# Shaping a nanobody against a Sinomonas atrocyanea lipoprotein

The target is a lipoprotein from Sinomonas atrocyanea, or possibly one domain of it. The site spans several helices and their connecting loops, with a mix of hydrophobic and polar side chains.

Target sequence: MLVPALLTAAALGLSGCSAQLSTKDSCAQYQSIEKNVSTLGGTPSSSQVSGVASQMGTLAQKASDDVKKDIAAIAEGLEGYANGDQSALSTSKVSGAVSHLHTVCSAG

Starting nanobody (VHH) sequence: EVQLQASGGGFVQPGGSLRLSCAASGYTSNYYVVGWFRQAPGKEREFVSAILWYLVPVTYYADSVKGRFTISRDNSKNTVYLQMNSLRAEDTATYYCAPGKRAVGPRPPSEYDYWGQGTQVTVSS

Computed backbone of the complex, before any changes:
């Protein structure tokens, strides 16, 4: 009885592994996250802001080079704010990143 | 272009309240903050309050209005509000809103753009 079974089931459904997003898709995901933050009432809790910072950080890892640094700067600012640095979202680094990102994403 | 229109002014007695509105009529993607300013006759335009338009709604107030005025936003209506409570005669002024590209905080009027017509607030007994 022959049992030489090296049977590898190919997972052909994994076409979307860690490929970098296009600029258009990066913008769409950023805009979705930003809209969710913008609908938070009053002053959001530190855990709510930290959750958004994590979403932005994850997006920055796969975002296109056109917007990656901007999204990363925003994520860093959100995390600093969540950790009690009330000025973290009021820096020129973050405001410049938002402005540049929105300029790039509106060109689409 | 971005156009911000202030409204909601009027006459009010000392201690009274008013709520001002600042409605945007265009896309504001290149602006990070919305600021309220006021100008009394013969005085320079002075900073009142500002709010981040994007991300978390971080706010800042001039010391003279802290605890009495509250800035807020409703992004679904493209509108920023200034709730003014405990009004005093010294709050009498034309109030303006304008978008800015820089961080929230006490910023000079030169860092803001697209000054629309203001709305008059008069506090008098």

All structures and outcomes here are inferred from a computer model of the interface, and none is measured. Numbering runs sequentially along each chain, without an antibody scheme. Mutations are always in the binder and are made on the best design so far.

## CDR1, CDR2 and the target helices

Problem: Leu55 in CDR2 rests against target Ile74, and its backbone hydrogen-bonds to target Glu34. What happens with lysine in place of Leu55?

Solution: The modelled interface deteriorates sharply, and the starting design stays. No reliable binding arrangement emerges, probably because a charge is costly to bury where leucine meets a hydrophobic side chain.

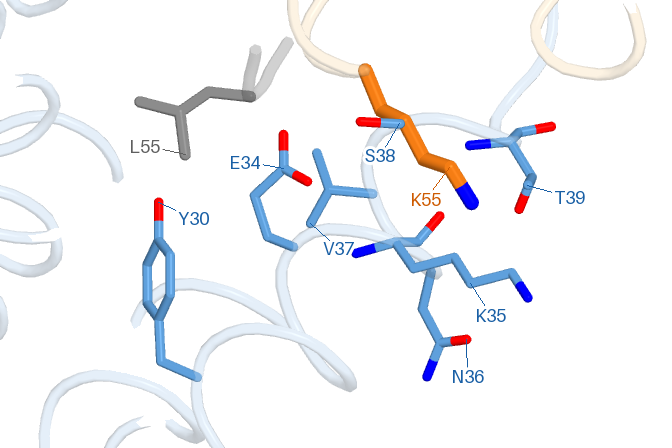
Lysine (orange) in place of Leu55 (gray), overlaid on the earlier pose, with target residues in blue, including Tyr30, Glu34 and Val37. Only one of the repeated predictions is pictured each time, with dashes for its possible hydrogen bonds; the discussion ignores those that don't recur across predictions.

Problem: Tyr32 hydrogen-bonds to the backbone of target Leu89 and touches target Ser95 and Val98. Tyr54 meets target Glu34, Val98 and His102, Leu55 meets target Glu34 and Ile74, and Val104 grazes target Ser90. How does a design fare with leucine in place of Tyr32, arginine in place of Tyr54, and threonine in place of both Leu55 and Val104?

Solution: It is predicted to bind far worse and is dropped. The model cannot place it with confidence. Losing the Tyr32 hydroxyl and hydrophobic surface in CDR2 could both contribute.

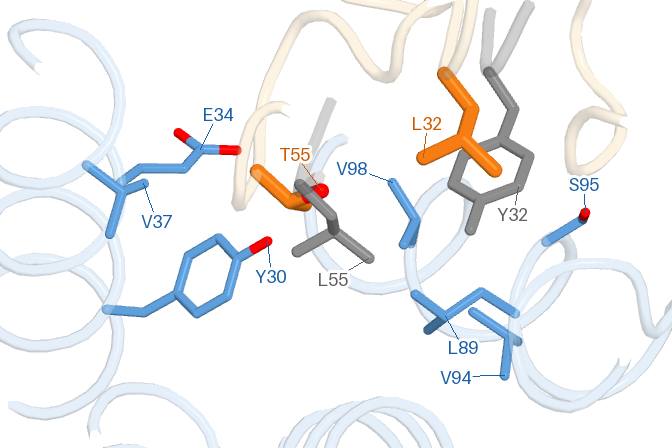
Threonine in place of Leu55 and leucine in place of Tyr32, with target Glu34, Leu89 and Val98.

Problem: Ser29 lies against target His102 and forms a backbone hydrogen bond with it, while Tyr32 contacts target Leu89, Ser95 and Val98. What does arginine in place of both Ser29 and Tyr32 do?

Solution: The pair is expected to hurt and is not kept. Arg29 finds no lasting partner, and Arg32 touches only target Ser95. Val56 gains target Val37 and Leu78, but Leu55 loses its bond to target Glu34. The lost hydrogen bonds plausibly outweigh the added packing.

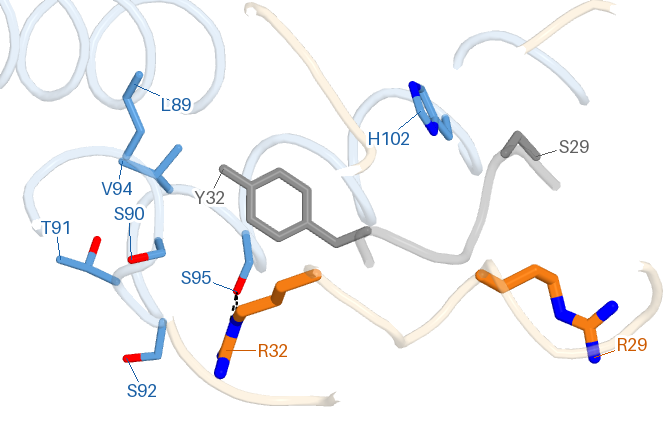
Arginine in place of Tyr32 and Ser29, with target Leu89, Ser95 and His102.

Problem: Tyr54 touches target Glu34, Val98 and His102, and Val56 sits among target Pro44, Val49, Tyr81 and Leu89. What follows from methionine in place of Tyr54 and leucine in place of Val56?

Solution: The modelled interface improves, and both mutations carry forward. Met54 retains target Val98 and His102, while Leu56 nestles among target Val37, Pro44, Val49 and Val52. Pro57 gains target Gly42, and Val58 gains target Pro44 and Leu89. Better hydrophobic fit may outweigh the loss of Ser29's packing and Leu55's hydrogen bond, though neither mutation can be credited alone.

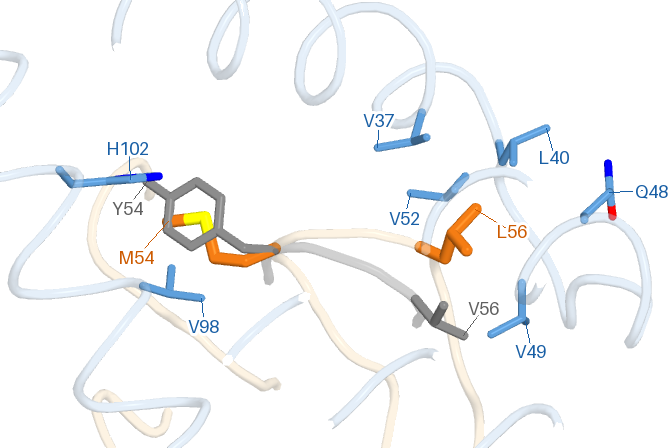
Leucine in place of Val56 and methionine in place of Tyr54, with target Val37, Val49, Val52, Val98 and His102.

## CDR2 and the target loops

Problem: Leu52 touches target Leu89, and Pro57 lies along target Leu40, Gly41, Gly42 and Pro44. What is the effect of isoleucine in place of Leu52 and tyrosine in place of Pro57?

Solution: Predicted binding is much worse, so neither is kept. The complex has no dependable pose. Tyrosine may be too bulky for proline's spot against the loop, or isoleucine's branching may fit poorly.

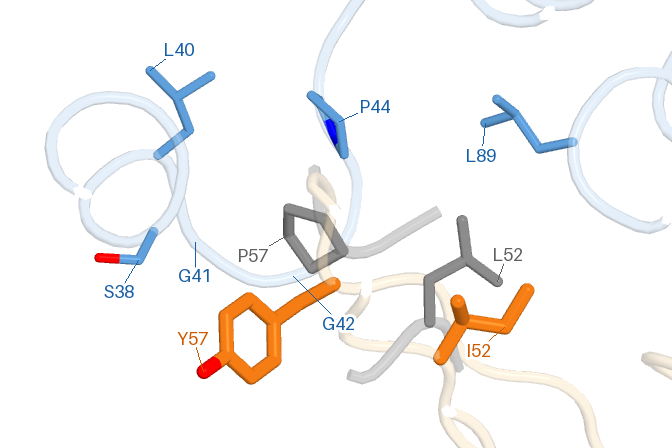
Tyrosine in place of Pro57 and isoleucine in place of Leu52, with target Leu40, Gly42, Pro44 and Leu89.

Problem: Ile51 only brushes target Gly41, while Leu52 leans on target Leu89. What about threonine in place of Ile51 and tryptophan in place of Leu52?

Solution: The modelled interface deteriorates severely, and the design is set aside. Its placement is uncertain. Tryptophan might crowd the interface, and threonine might weaken the packing that supports CDR2.

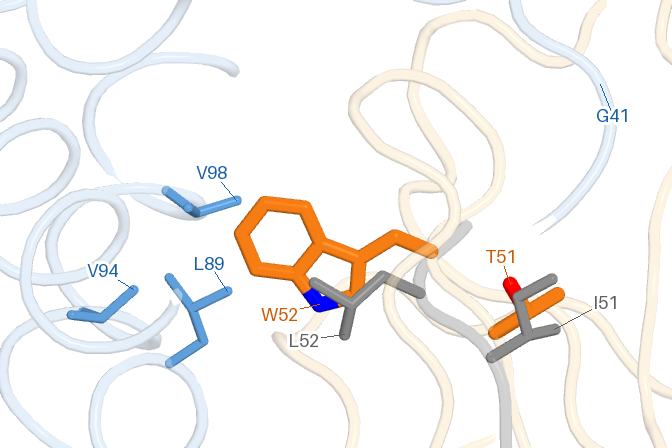
Tryptophan in place of Leu52 and threonine in place of Ile51, with target Gly41, Leu89, Val94 and Val98.

## CDR3 and its surroundings

Problem: Gly105 in CDR3 has no consistent contact with the target. How does aspartate in place of Gly105 fare?

Solution: It is expected to hurt, and glycine stays. Asp105 also lacks a steady partner, but contacts shift elsewhere. Leu56 trades target Val37 for target Leu78 and Leu89, Val58 loses target Pro44 and Leu89, and binder Asn75 reaches target Ser38. The effect seems indirect, perhaps through a loop shape that needs glycine's flexibility.

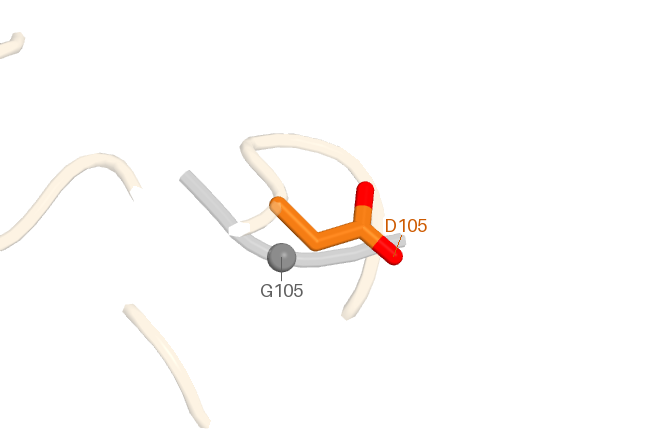
Aspartate in place of Gly105, with no target residue near enough to show.

Problem: Ala103 touches target Ser90 and Thr91, and its backbone bonds to target Ser95. Arg102 grazes target Ser95, Val104 grazes target Ser90, and Pro108 has no steady contact. What comes of glutamate in place of Arg102, leucine in place of Ala103, and aspartate in place of both Val104 and Pro108?

Solution: This design is predicted to bind better and becomes the best so far. Glu102 lies against target Ser95 and Gly96. Leu103 keeps the contacts with target Ser90 and Ser95 and adds a backbone-to-backbone hydrogen bond with target Ser92. Gly105 forms another with target Ser90, which framework Tyr60 now touches. Asp104 only skims the target, and Asp108 has no lasting contact. Closer backbone pairing may explain the gain, which belongs to the mutations as a group.

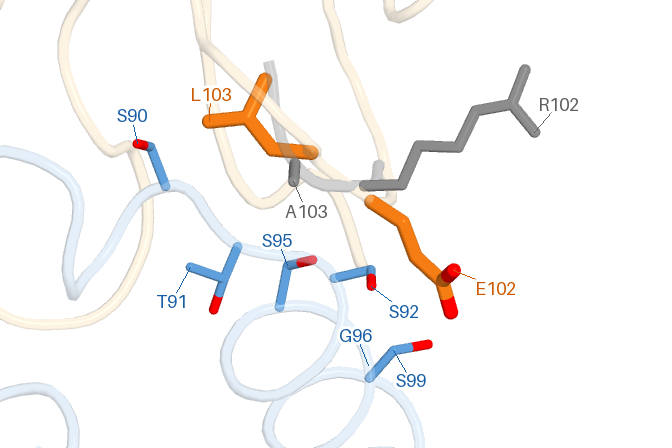
Leucine in place of Ala103 and glutamate in place of Arg102, with target Ser90, Ser92, Ser95 and Gly96.

Problem: Leu55 touches target Ile74 and Val98, Pro57 lines the target loop around Gly42, and Val58 meets target Pro44, Tyr81 and Leu89. Leu103 contacts target Ser90, Ser92 and Ser95. What happens with methionine in place of both Leu55 and Pro57, lysine in place of Val58, and threonine in place of Leu103?

Solution: The combination is expected to hurt badly and is discarded. No convincing complex forms in the model. A charge among hydrophobic residues and the loss of proline's rigidity are both plausible causes.

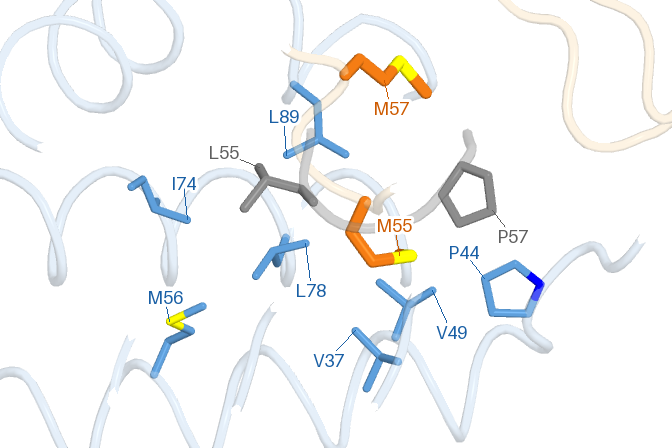
Methionine in place of Leu55 and Pro57, with target Val37, Pro44, Ile74 and Leu78.

Problem: Gly100, near the start of CDR3, makes no sustained target contact. What does alanine in place of Gly100 do?

Solution: The modelled interface improves, and alanine is kept. Ala100 has no steady contact either, but Glu102 gains a hydrogen bond to target Ser99, and Pro106 replaces Leu103 against target Ser90. Alanine restricts backbone motion, so it may settle CDR3 into a useful shape.

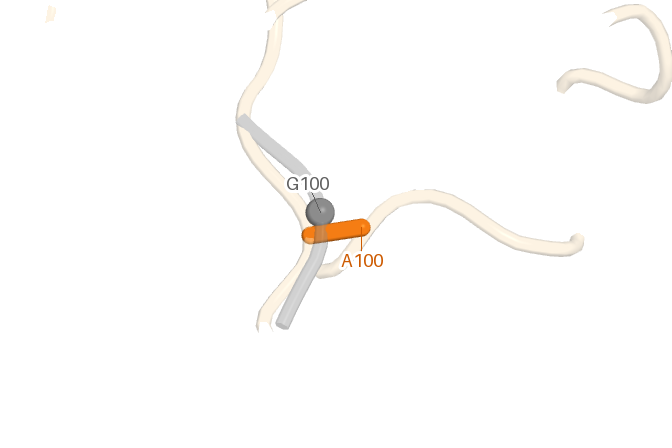
Alanine in place of Gly100, with no target residue close enough to draw.

## The three CDRs around target Leu89

Problem: Leu52 still sits against target Leu89. What is the effect of glutamate in place of Leu52?

Solution: The design is predicted to bind far worse, so leucine remains. With no trustworthy pose to inspect, the likely reason is that a carboxylate is a poor partner for a hydrophobic side chain.

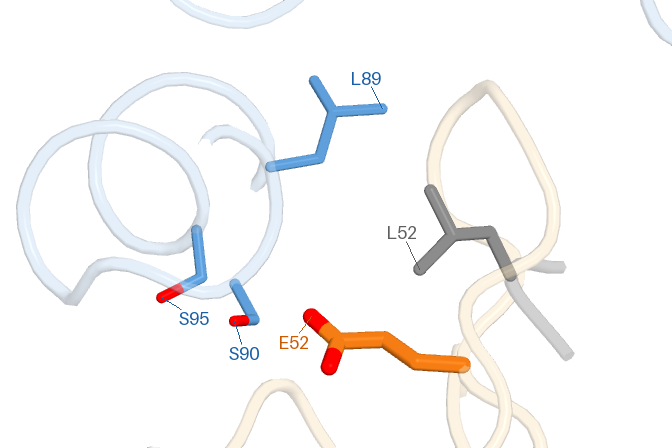
Glutamate in place of Leu52, with target Leu89, Ser90 and Ser95.

Problem: Leu56 sits among target Val37, Pro44, Val49 and Val52, and Gly105 pairs with the backbone of target Ser90. Ser29 brushes target His102, and Asp104 brushes target Ser90 to Ser92. How does a design fare with histidine in place of Ser29, asparagine in place of Leu56, leucine in place of Asp104, and tyrosine in place of Gly105?

Solution: The modelled interface deteriorates greatly, and nothing carries forward. The binder finds no clear position. A polar amide in the valine cluster may be responsible, as may a bulky residue disturbing CDR3's backbone pairing.

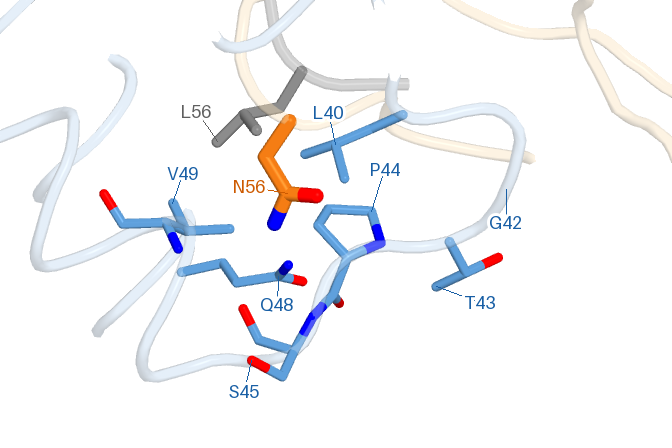
Asparagine in place of Leu56, overlaid on the earlier pose, with target Leu40, Pro44 and Val49.

Problem: Tyr32 bonds to the backbone of target Leu89, and Val58 touches target Pro44, Tyr81 and Leu89. Glu102 bonds to target Ser99, and Leu103's backbone bonds to target Ser92 and Ser95. What follows from phenylalanine in place of Tyr32, lysine in place of Val58, asparagine in place of Glu102, and proline in place of Leu103?

Solution: Much worse binding is predicted, and the design is dropped. It has no reliable pose, but chemistry suggests several causes. Phenylalanine lacks tyrosine's hydroxyl, proline cannot donate a backbone hydrogen bond, and lysine brings charge to a hydrophobic patch.

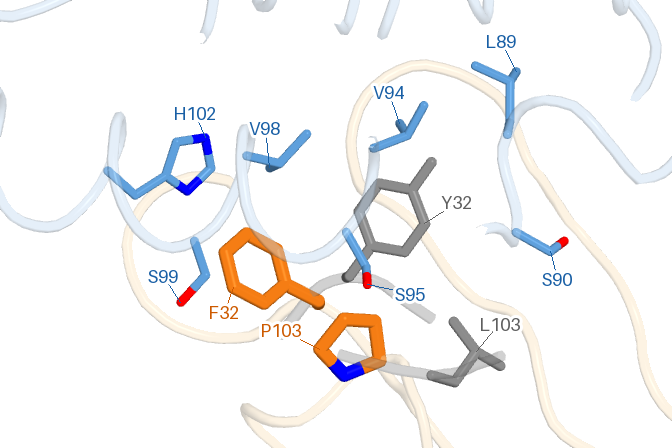
Phenylalanine in place of Tyr32 and proline in place of Leu103, with target Leu89, Ser90, Ser95 and Val98.

Problem: Leu103 hydrogen-bonds through its backbone to target Ser92 and Ser95. What about isoleucine in place of Leu103?

Solution: The modelled interface is essentially unchanged, and leucine stays. Ile103 preserves both bonds and touches target Ser90. The backbone seems to matter more here than the choice between these similar side chains.

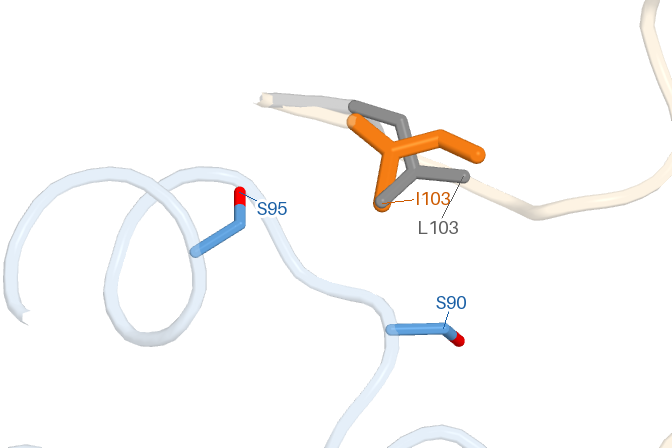
Isoleucine in place of Leu103, with target Ser90 and Ser95.

Problem: Leu52 has target Leu89 as its packing partner. What happens with arginine in place of Leu52?

Solution: This mutation is expected to hurt greatly and is not kept. The model offers no confident placement. Since both charges fare poorly here, the position probably needs a nonpolar side chain.

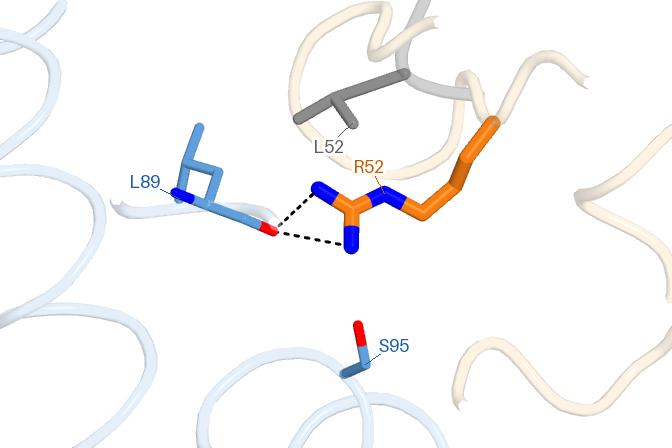
Arginine in place of Leu52, with target Leu89 and Ser95.

Problem: Tyr32 contacts target Leu89, Ser95 and Val98. Leu55 touches target Ile74 and Val98, and its backbone again bonds to target Glu34. What comes of arginine in place of Tyr32 and phenylalanine in place of Leu55?

Solution: The modelled interface deteriorates steeply, and the best design so far stands. No dependable arrangement appears. Arginine may forfeit tyrosine's contacts, as it does alongside Arg29, and phenylalanine may be too large for leucine's space.

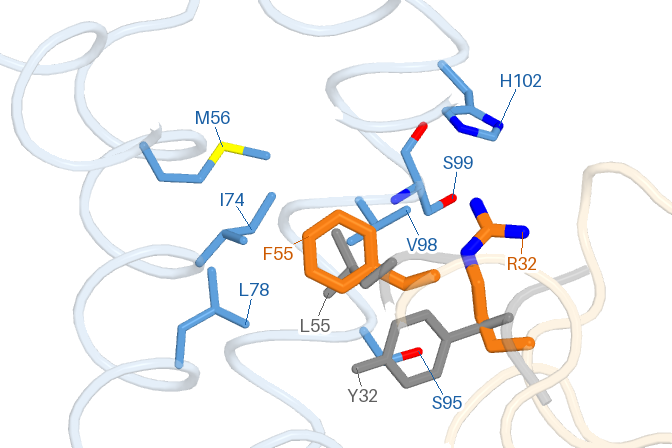
Phenylalanine in place of Leu55 and arginine in place of Tyr32, with target Ile74, Leu78, Ser95 and Val98.

## The whole interface

The best design overall carries Met54, Leu56, Ala100, Glu102, Leu103, Asp104 and Asp108. It is predicted to bind far better than the starting design, and its interface is modelled with confidence.

Final sequence: EVQLQASGGGFVQPGGSLRLSCAASGYTSNYYVVGWFRQAPGKEREFVSAILWMLLPVTYYADSVKGRFTISRDNSKNTVYLQMNSLRAEDTATYYCAPAKELDGPRDPSEYDYWGQGTQVTVSS

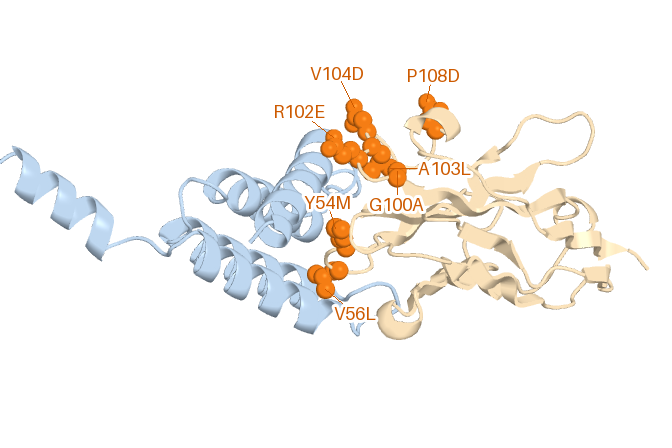
The final complex, with the target in pale blue, the binder in pale orange and the side chains that differ from the start as orange spheres.

The predictions favor a hydrophobic CDR2 with moderately sized side chains. Leu52 meets target Leu89, Met54 meets target Val98 and His102, and Leu55 reaches target Ile74 and Val98. Leu56 occupies the cluster of target Val37, Val49 and Val52, while Pro57 and Val58 both rest on target Pro44.

Around this core, they favor hydrogen bonds. Tyr32 bonds to the backbone of target Leu89, Thr59 to target Thr43, and framework Arg73 to the target backbone at Val37, Leu40 and Gly41. In CDR3, Glu102 bonds to target Ser99, and the backbone at positions 103 and 105 pairs with target Ser92 and Ser90. This loop does best with alanine at 100, leucine or isoleucine at 103, and glycine at 105.

The clearest things to avoid in these predictions are either charge at binder position 52, lysine at 55 and aspartate at 105. Combined mutations also argue, less firmly, against replacing Tyr32 or Pro57, putting polar or charged groups at 56 or 58, and placing large aromatic rings at 52 or 55.